# Nanobody mutations at the NusA interface

An isoleucine on a β-strand sat in the middle of the modelled binding site, with a lysine, a valine and a proline beside it and helix and loop residues nearby. The target was the probable transcription termination protein NusA from Nitrososphaerota, and the binder was a nanobody. All structures and outcomes here came from computation, not experiment.

Target sequence: MTDEEIKLTEREMRLVSLFQSYTGATVLDCLADDDQIVFLVREGEFGRAIGKKGVKIQELSNLLKKRLKVVEYCGDAASFLSNAVKPAKAREVKIVPGKDGQLTAIIRVDPEDKAMVIGRGGRNVGIVRRMAKRHFKIERVVIE

Starting nanobody: EVQLVESGGGLVQAGGSLRLSCVASGIIVSRNNMAWYRQPPGNERDWVATIVGRLISYADSVKGRFTVSRDNAKNTLYLQMNSLEPEDTATYYCWDVQNKIWGQGTLVTVSS

The two are predicted to dock like this:
């Protein structure tokens, strides 16, 4: 389902509530797996969410015993995807059709960052794909 | 139901320009991911451009010569084609990615 409605699990809602209380930032989406929790925050609230030099996020990460990542929402697909792959720099974002006419985002990064952006077992790029699908109806993400 | 109607095709000399229109009903063009394709005579459809919000991506063969725009009040997607070459001769289609709907197509013929 790729409509505008985002449905969160009970666990995700509790994580969102804790994050919002701790940081003061507004969360638009939350994606968690065994290793990490990714919070999508309102545009303009990234600094509030992470705190000076990332201190707020590190403290919350220690409390939850999970890696935390904050992605800043942007209504522009290229900017959103660029934010999603940080700290890697998105050198180019292009949206092309796949074999069934569904859309693929091709995000070019520096070669030394590619493995980090993809993550072990594709875990990191899988989260980027889930956000791209939920928020922009882009079915696939390829890191080049 | 969803309907896409292309228009604006015709015969034009090489170096010329045309603007194609895709008028939509049953969807709001600005809310849907859209694309332009073209089908040269006797060949398969080729991708031309993809439109996701303000992000427009072009096939290399048309980059710099073709420009996509929208008129939201008219629920219409445009393809401005400049510096046309005989190789641009094709039937041009708009495509609604979410609903998987093609328009009927509009024929562009570029003569030398």
């Amino acid at each position: 389902m790729t409509d505008e409605e985002i449905k969160l699990t009970e666990r995700e809602m509790r994580l969102v509530s804790l994050f919002q209380s701790y940081t003061g930032a507004t969360v638009l989406d939350c994606l968690a797996d065994d290793d990490q929790i990714v919070f999508l925050v309102r545009e303009g609230e990234f600094g509030r969410a992470i705190g000076k030099k990332g201190v707020k996020i590190q403290e919350l990460s220690n409390l939850l015993k999970k890696r935390l990542k904050v992605v800043e929402y942007c209504g522009d697909a290229a900017s959103f995807l660029s934010n999603a792959v940080k700290p890697a720099k998105a050198r180019e974002v292009k949206i092309v059709p796949g074999k069934d006419g569904q859309l693929t985002a091709i995000i070019r990064v520096d070669p030394e960052d590619k493995a980090m952006v993809i993550g072990r077992g594709g875990r990191n790029v899988g989260i980027v794909r889930r956000m791209a699908k939920r928020h922009f109806k882009i079915e696939r993400v390829v890191i080049e | 139901e969803v309907q896409l109607v292309e228009s604006g095709g015709g015969l034009v000399q090489a170096g010329g320009s045309l603007r194609l229109s895709c008028v939509a009903s049953g969807i709001i063009v600005s809310r849907n991911n859209m694309a332009w394709y073209r089908q040269p005579p006797g060949n398969e459809r080729d991708w031309v451009a993809t439109i996701v919000g303000r992000l427009i991506s072009y096939a290399d063969s048309v980059k710099g010569r073709f420009t996509v725009s929208r008129d939201n009040a008219k629920n219409t997607l445009y393809l401005q084609m400049n510096s046309l070459e005989p190789e641009d001769t094709a039937t041009y289609y708009c495509w609604d990615v979410q609903n998987k709907i093609w328009g009927q197509g509009t024929l562009v013929t570029v003569s030398s």

Residues were numbered sequentially along each chain, with no antibody scheme. The starting nanobody laid CDR2 along the target strand around Ile95, while CDR1 and CDR3 reached target Leu103 and Lys137. This design was the first running best, and every mutation was made in the nanobody.

## 1. Positions 54 and 55

The first design put lysine in place of Arg54 and asparagine in place of Leu55, both in CDR2. The arginine had grazed target Asp76, and the leucine had packed against Ala78 and Ile95.

It ranked far lower than the start, with no reliable pose. Losing leucine's hydrophobic surface may have mattered in this background, but the two mutations could not be separated.

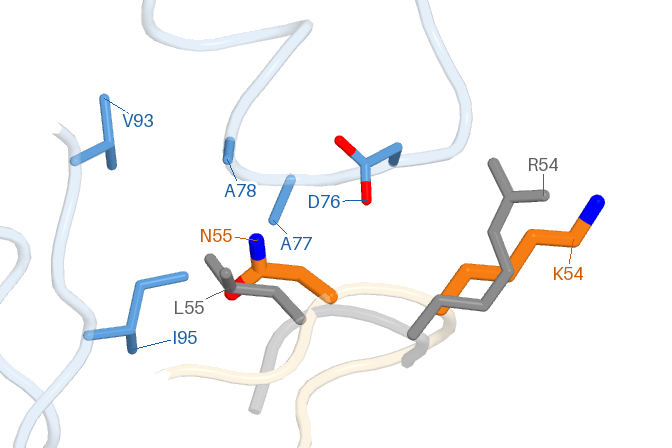
Lys54 and Asn55 near target Asp76, Ala78 and Ile95, with old side chains gray, new ones orange and target residues blue. Throughout, dashed lines are the polar contacts of just the one model drawn; the text goes by what most predictions agree on, which may be fewer bonds.

## 2. Positions 54 and 97

Lysine in place of Arg54 was next paired with phenylalanine in place of Val97, a CDR3 residue that had rested on target Leu103.

Predicted binding was improved, and this became the running best. Lys54 still only brushed target Asp76, Phe97 lay on Leu103, and Leu55 gained Val93, though some packing by nanobody Tyr37, Trp47 and Thr50 was lost. The larger ring plausibly covered the leucine better, but neither mutation was isolated.

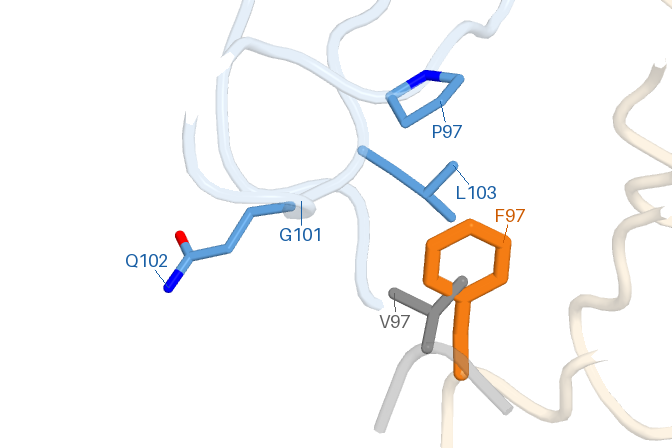
Phenylalanine in place of Val97, beside target Pro97 and Leu103.

## 3. Position 55

Asparagine in place of Leu55 was tried alone. The leucine had been touching target Ala78, Val93 and Ile95.

Predicted binding was essentially unchanged, and the running best stayed. Asn55 kept Ala78 and Ile95 but lost Val93, while nanobody Val52 reached target Leu103 and Phe97 reached target Pro97. Leucine was evidently dispensable here, so design 1's poor result seemed to depend on its background.

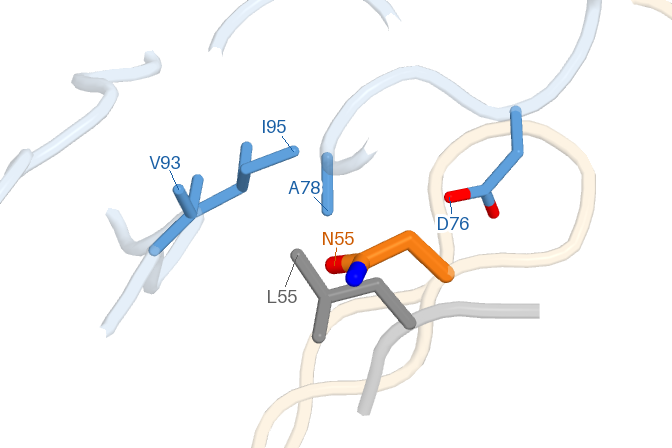
Asparagine in place of Leu55, near target Ala78, Val93 and Ile95.

## 4. Position 33

This design had leucine in place of Asn33 in CDR1. The asparagine had packed on target Leu103 and hydrogen-bonded to the backbone of Phe136.

The mutation was predicted to weaken binding sharply, and no dependable pose emerged. Leucine is about the size of asparagine but has no polar group, which pointed to the lost hydrogen bond.

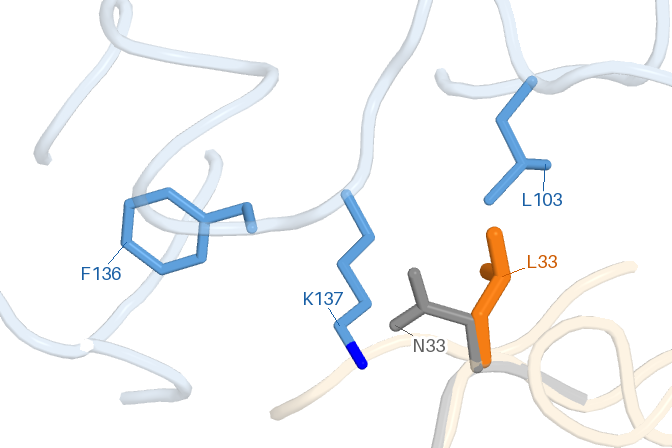
Leucine in place of Asn33, laid onto the earlier pose near target Leu103, Phe136 and Lys137.

## 5. Positions 33 and 55

Histidine in place of Asn33 came with asparagine in place of Leu55. The old residues had touched target Leu103 and Phe136, and Ala78, Val93 and Ile95, respectively.

The pair ranked higher and became the running best. His33 preserved asparagine's contacts, and Asn55 hydrogen-bonded to the backbone of target Val93. Nanobody Lys54 gained a backbone hydrogen bond to Asp76 and Phe97 met target Pro97, while Gln98 left Lys137. Since Asn55 alone had been neutral, histidine probably helped, by itself or with Asn55, perhaps by combining a flat packing surface with a hydrogen-bond donor.

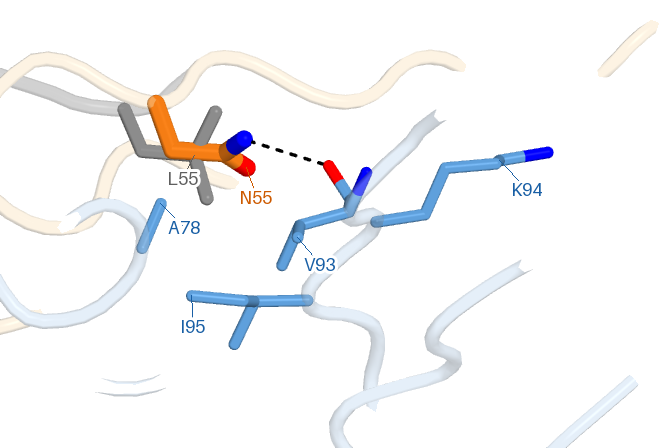
Asparagine in place of Leu55, alongside target Ala78, Val93, Lys94 and Ile95.

## 6. Positions 54 and 97

The mutations were aspartate in place of Lys54 and tyrosine in place of Phe97. The lysine had packed and bonded with target Asp76, and the phenylalanine had spanned target Pro97 and Leu103.

Predicted binding was reduced. Asp54 kept the backbone hydrogen bond but brought a negative charge close to Asp76, and Tyr97 touched only Leu103. Either repulsion or the lost proline contact could have been responsible.

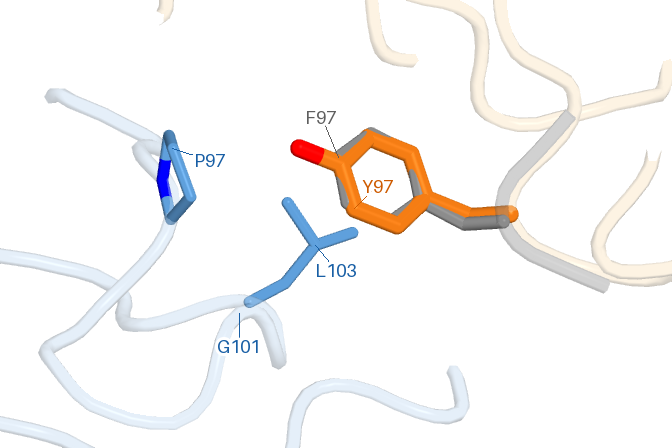
Tyrosine in place of Phe97, near target Pro97, Gly101 and Leu103.

## 7. Positions 55 and 98

Threonine in place of Asn55 was combined with methionine in place of Gln98 in CDR3. The asparagine had contacted target Ala78, Val93 and Ile95, and the glutamine Met1.

The design ranked about level and was not carried forward. Thr55 retained only Ile95, whereas Met98 touched both Met1 and Lys137. A loss may have offset a gain, or both positions may have been tolerant.

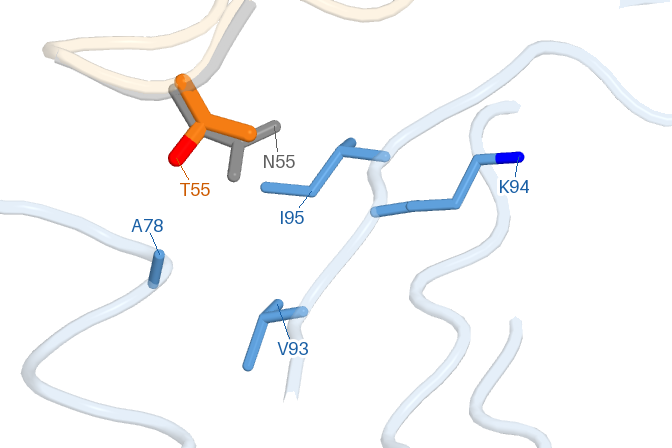
Threonine in place of Asn55, near target Ala78, Val93 and Ile95.

## 8. Positions 50 and 52

CDR2 received valine in place of Thr50 and phenylalanine in place of Val52. The threonine had lightly touched target Ile95, Val96, Pro97 and Leu103, and the valine had packed on Ile95.

These mutations were expected to reduce affinity greatly, and the complex could not be placed with confidence. A bulky ring may have crowded Ile95, or threonine's hydroxyl may have been missed.

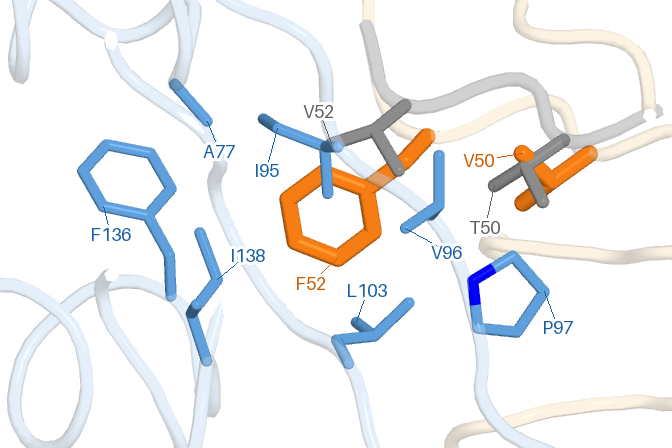
Val50 and Phe52 near target Ile95, Val96, Pro97 and Leu103.

## 9. Position 33

Valine in place of His33 removed the ring that had met target Leu103 and bonded to the Phe136 backbone.

The design ranked far lower, without a credible pose. Like leucine, valine has no side-chain hydrogen-bond donor, which strengthened the inference that this position needed one.

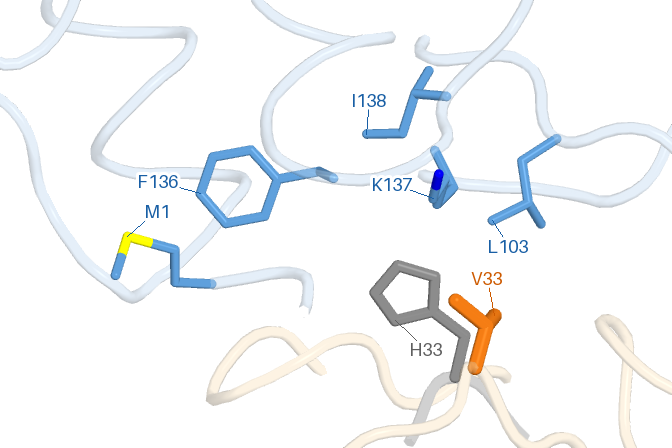
Valine in place of His33, near target Leu103, Phe136 and Lys137.

## 10. Positions 33 and 52

This design carried tryptophan in place of His33 and methionine in place of Val52. The histidine had engaged target Leu103 and Phe136, and the valine Ile95.

Predicted binding was much reduced. Trp33 kept histidine's contacts and added target Ala77, Ile95 and Ile138, but Met52 had no steady partner. Nanobody Lys54 lost its bond to Asp76, and Asn55 traded its Val93 bond for bonds to Asp76 and the Ala78 backbone. The large indole may have displaced CDR2, although methionine could also have done so.

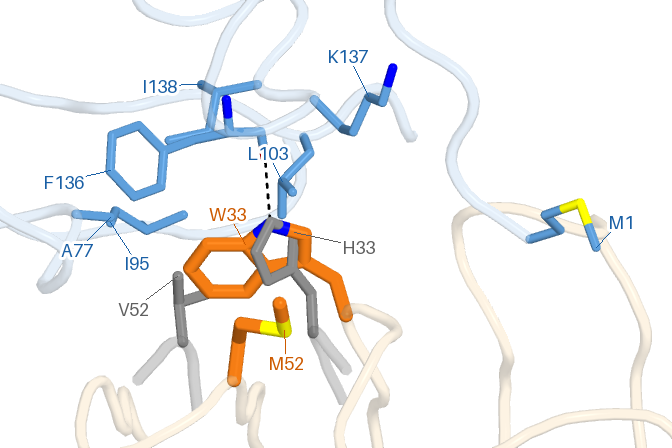
Trp33 and Met52 near target Ala77, Ile95, Leu103, Phe136 and Ile138.

## 11. Positions 57 and 97

Tyrosine in place of Ser57 in CDR2 accompanied methionine in place of Phe97. The serine had hydrogen-bonded to the backbone of target Ile95, and the phenylalanine had covered target Pro97 and Leu103.

The combination was predicted to diminish binding severely and gave no trustworthy pose. Tyrosine's hydroxyl probably lay too far out to replace serine's, though losing the ring at 97 may have contributed.

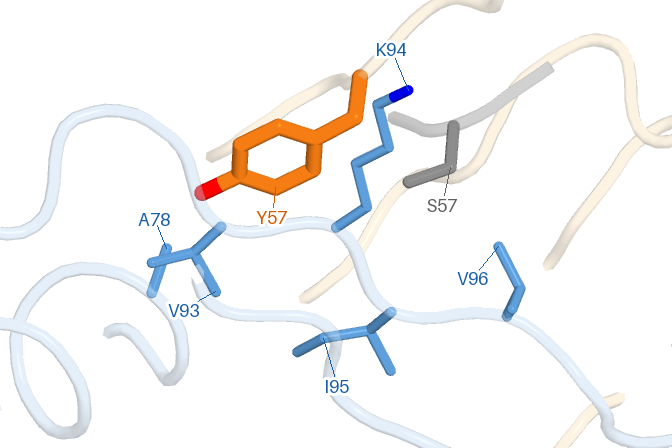
Tyrosine in place of Ser57, near target Lys94, Ile95 and Val96.

## 12. Position 57

Lysine in place of Ser57, the partner of the target Ile95 backbone, was the only mutation.

It ranked far lower, and the pose was unresolved. Lysine was probably too long to make the same bond, and its charge may have been repelled by target Lys94.

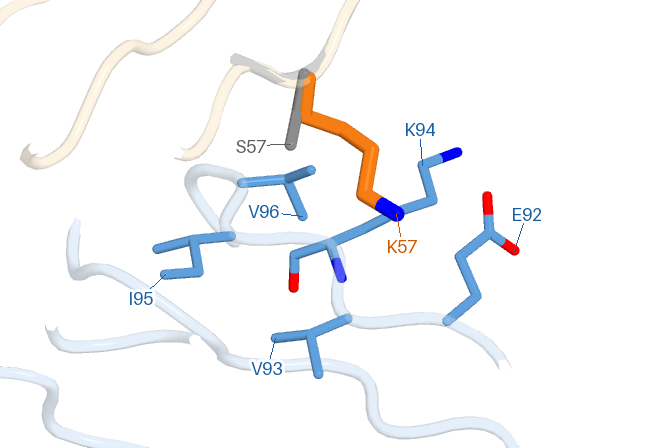
Lysine in place of Ser57, laid onto the earlier pose near target Lys94, Ile95 and Val96.

## 13. Positions 57 and 97

Isoleucine went in place of both Ser57, which had bonded to target Ile95, and Phe97, which had packed on target Pro97 and Leu103.

A large reduction in affinity was expected, with no convincing pose. Isoleucine's side chain could supply neither serine's hydrogen bond nor phenylalanine's broad face, and either loss might have sufficed.

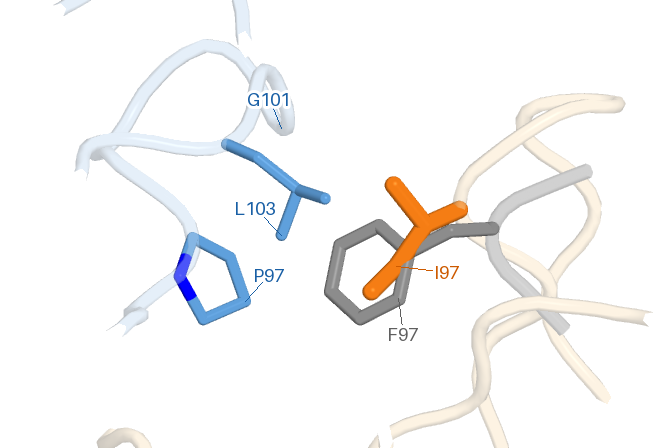
Isoleucine in place of Phe97, near target Pro97, Gly101 and Leu103.

## 14. Position 57

Arginine in place of Ser57 changed the residue facing the target Ile95 backbone once more.

This was predicted to weaken binding greatly, and no firm pose was found. Arginine is rich in donors, but they sit on a long, positive side chain that probably fitted no better than lysine's.

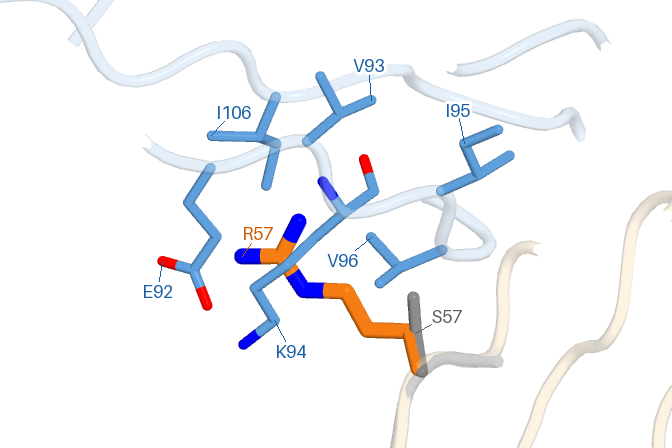
Arginine in place of Ser57, laid onto the earlier pose near target Glu92, Lys94 and Ile95.

## 15. Positions 54 and 57

Arginine in place of Lys54 was joined by methionine in place of Ser57. The old residues had bonded to target Asp76 and Ile95, respectively.

The design fell far down the ranking and lacked a reliable pose. Arginine had been tolerated in the starting design, so methionine was the likelier cause, suggesting that charge was not the only difficulty at 57.

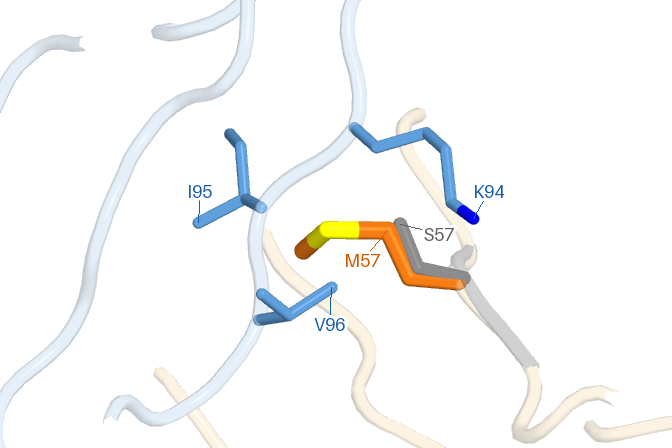
Methionine in place of Ser57, laid onto the earlier pose near target Lys94, Ile95 and Val96.

## 16. Position 58

Aspartate in place of Tyr58 altered a CDR2 residue that had no steady target contact in the running best.

Predicted binding stayed about the same, and the mutation was not kept. Asp58 barely reached target Lys94, although nanobody Ser57 now packed against it. The opposite charges were probably too loosely paired to matter.

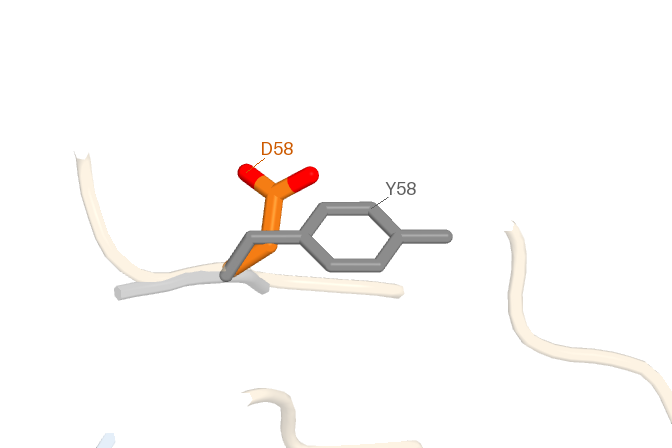
Aspartate in place of Tyr58, with no target residue close enough to be drawn.

## 17. Position 57

This design had asparagine in place of Ser57, whose contact had been the hydrogen bond to the target Ile95 backbone.

The mutation was predicted to boost binding and gave a new running best. Asn57 kept that bond and packed on target Lys94 and Val96, while nanobody Asn55 also bonded to the Ile95 backbone. Asparagine was apparently short and polar enough to do serine's job while offering more surface.

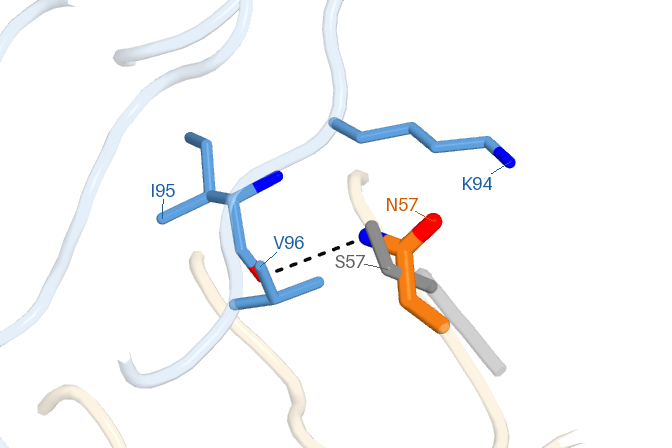
Asparagine in place of Ser57, against target Lys94, Ile95 and Val96.

## 18. Positions 55 and 97

Histidine in place of Asn55 was paired with tyrosine in place of Phe97. The asparagine had packed on target Ala78 and Ile95 and bonded to the Val93 and Ile95 backbones, and the phenylalanine had touched target Pro97 and Leu103.

The design ranked lower. His55 lost the Ile95 hydrogen bond, Tyr97 again missed target Pro97, and nanobody Lys54 lost its Asp76 bond. Nanobody Lys63 was no longer near the like charge of target Lys94, but this evidently did not compensate. Either mutation could have caused the decline.

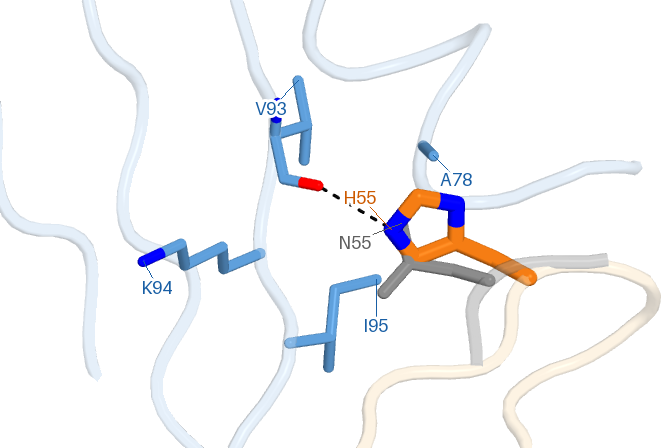
Histidine in place of Asn55, near target Ala78, Val93 and Ile95.

## The resulting nanobody

Design 17 was the best overall, ranking far higher than the start with a confidently predicted interface. It carried His33, Lys54, Asn55, Asn57 and Phe97.

Final sequence: EVQLVESGGGLVQAGGSLRLSCVASGIIVSRNHMAWYRQPPGNERDWVATIVGKNINYADSVKGRFTVSRDNAKNTLYLQMNSLEPEDTATYYCWDFQNKIWGQGTLVTVSS

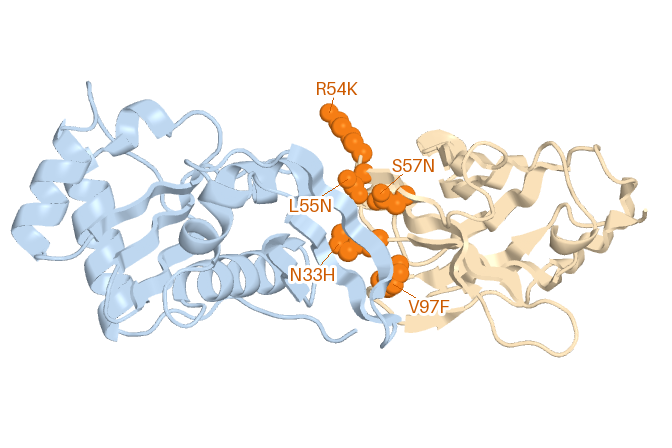
The final complex, with the target pale blue, the nanobody pale orange and side chains differing from the start as orange spheres.

## What the target wanted

The predictions favored a binder that hydrogen-bonded to the target's backbone at Val93, Ile95 and Phe136 while covering Ile95, Pro97 and Leu103. Nanobody position 57 called for a short polar side chain, preferably asparagine, and every design with a long or hydrophobic residue there ranked far lower. Position 33 favored a modestly sized donor such as histidine over leucine or valine. Tryptophan's extra contacts there did not rescue its design.

Phenylalanine was preferred at nanobody position 97, and Thr50 and Val52 were best left alone, although the alternatives were only tested in pairs. Framework Trp47 added packing on target Val96 and Pro97. Position 55 was more forgiving, with asparagine supplying hydrogen bonds to the target backbone, and mutations at 58 and 98 brought no predicted gain. The predictions argued against an acid facing target Asp76, bulk that could crowd Ile95, and trading a hydrogen bond at 33 or 57 for hydrophobic surface.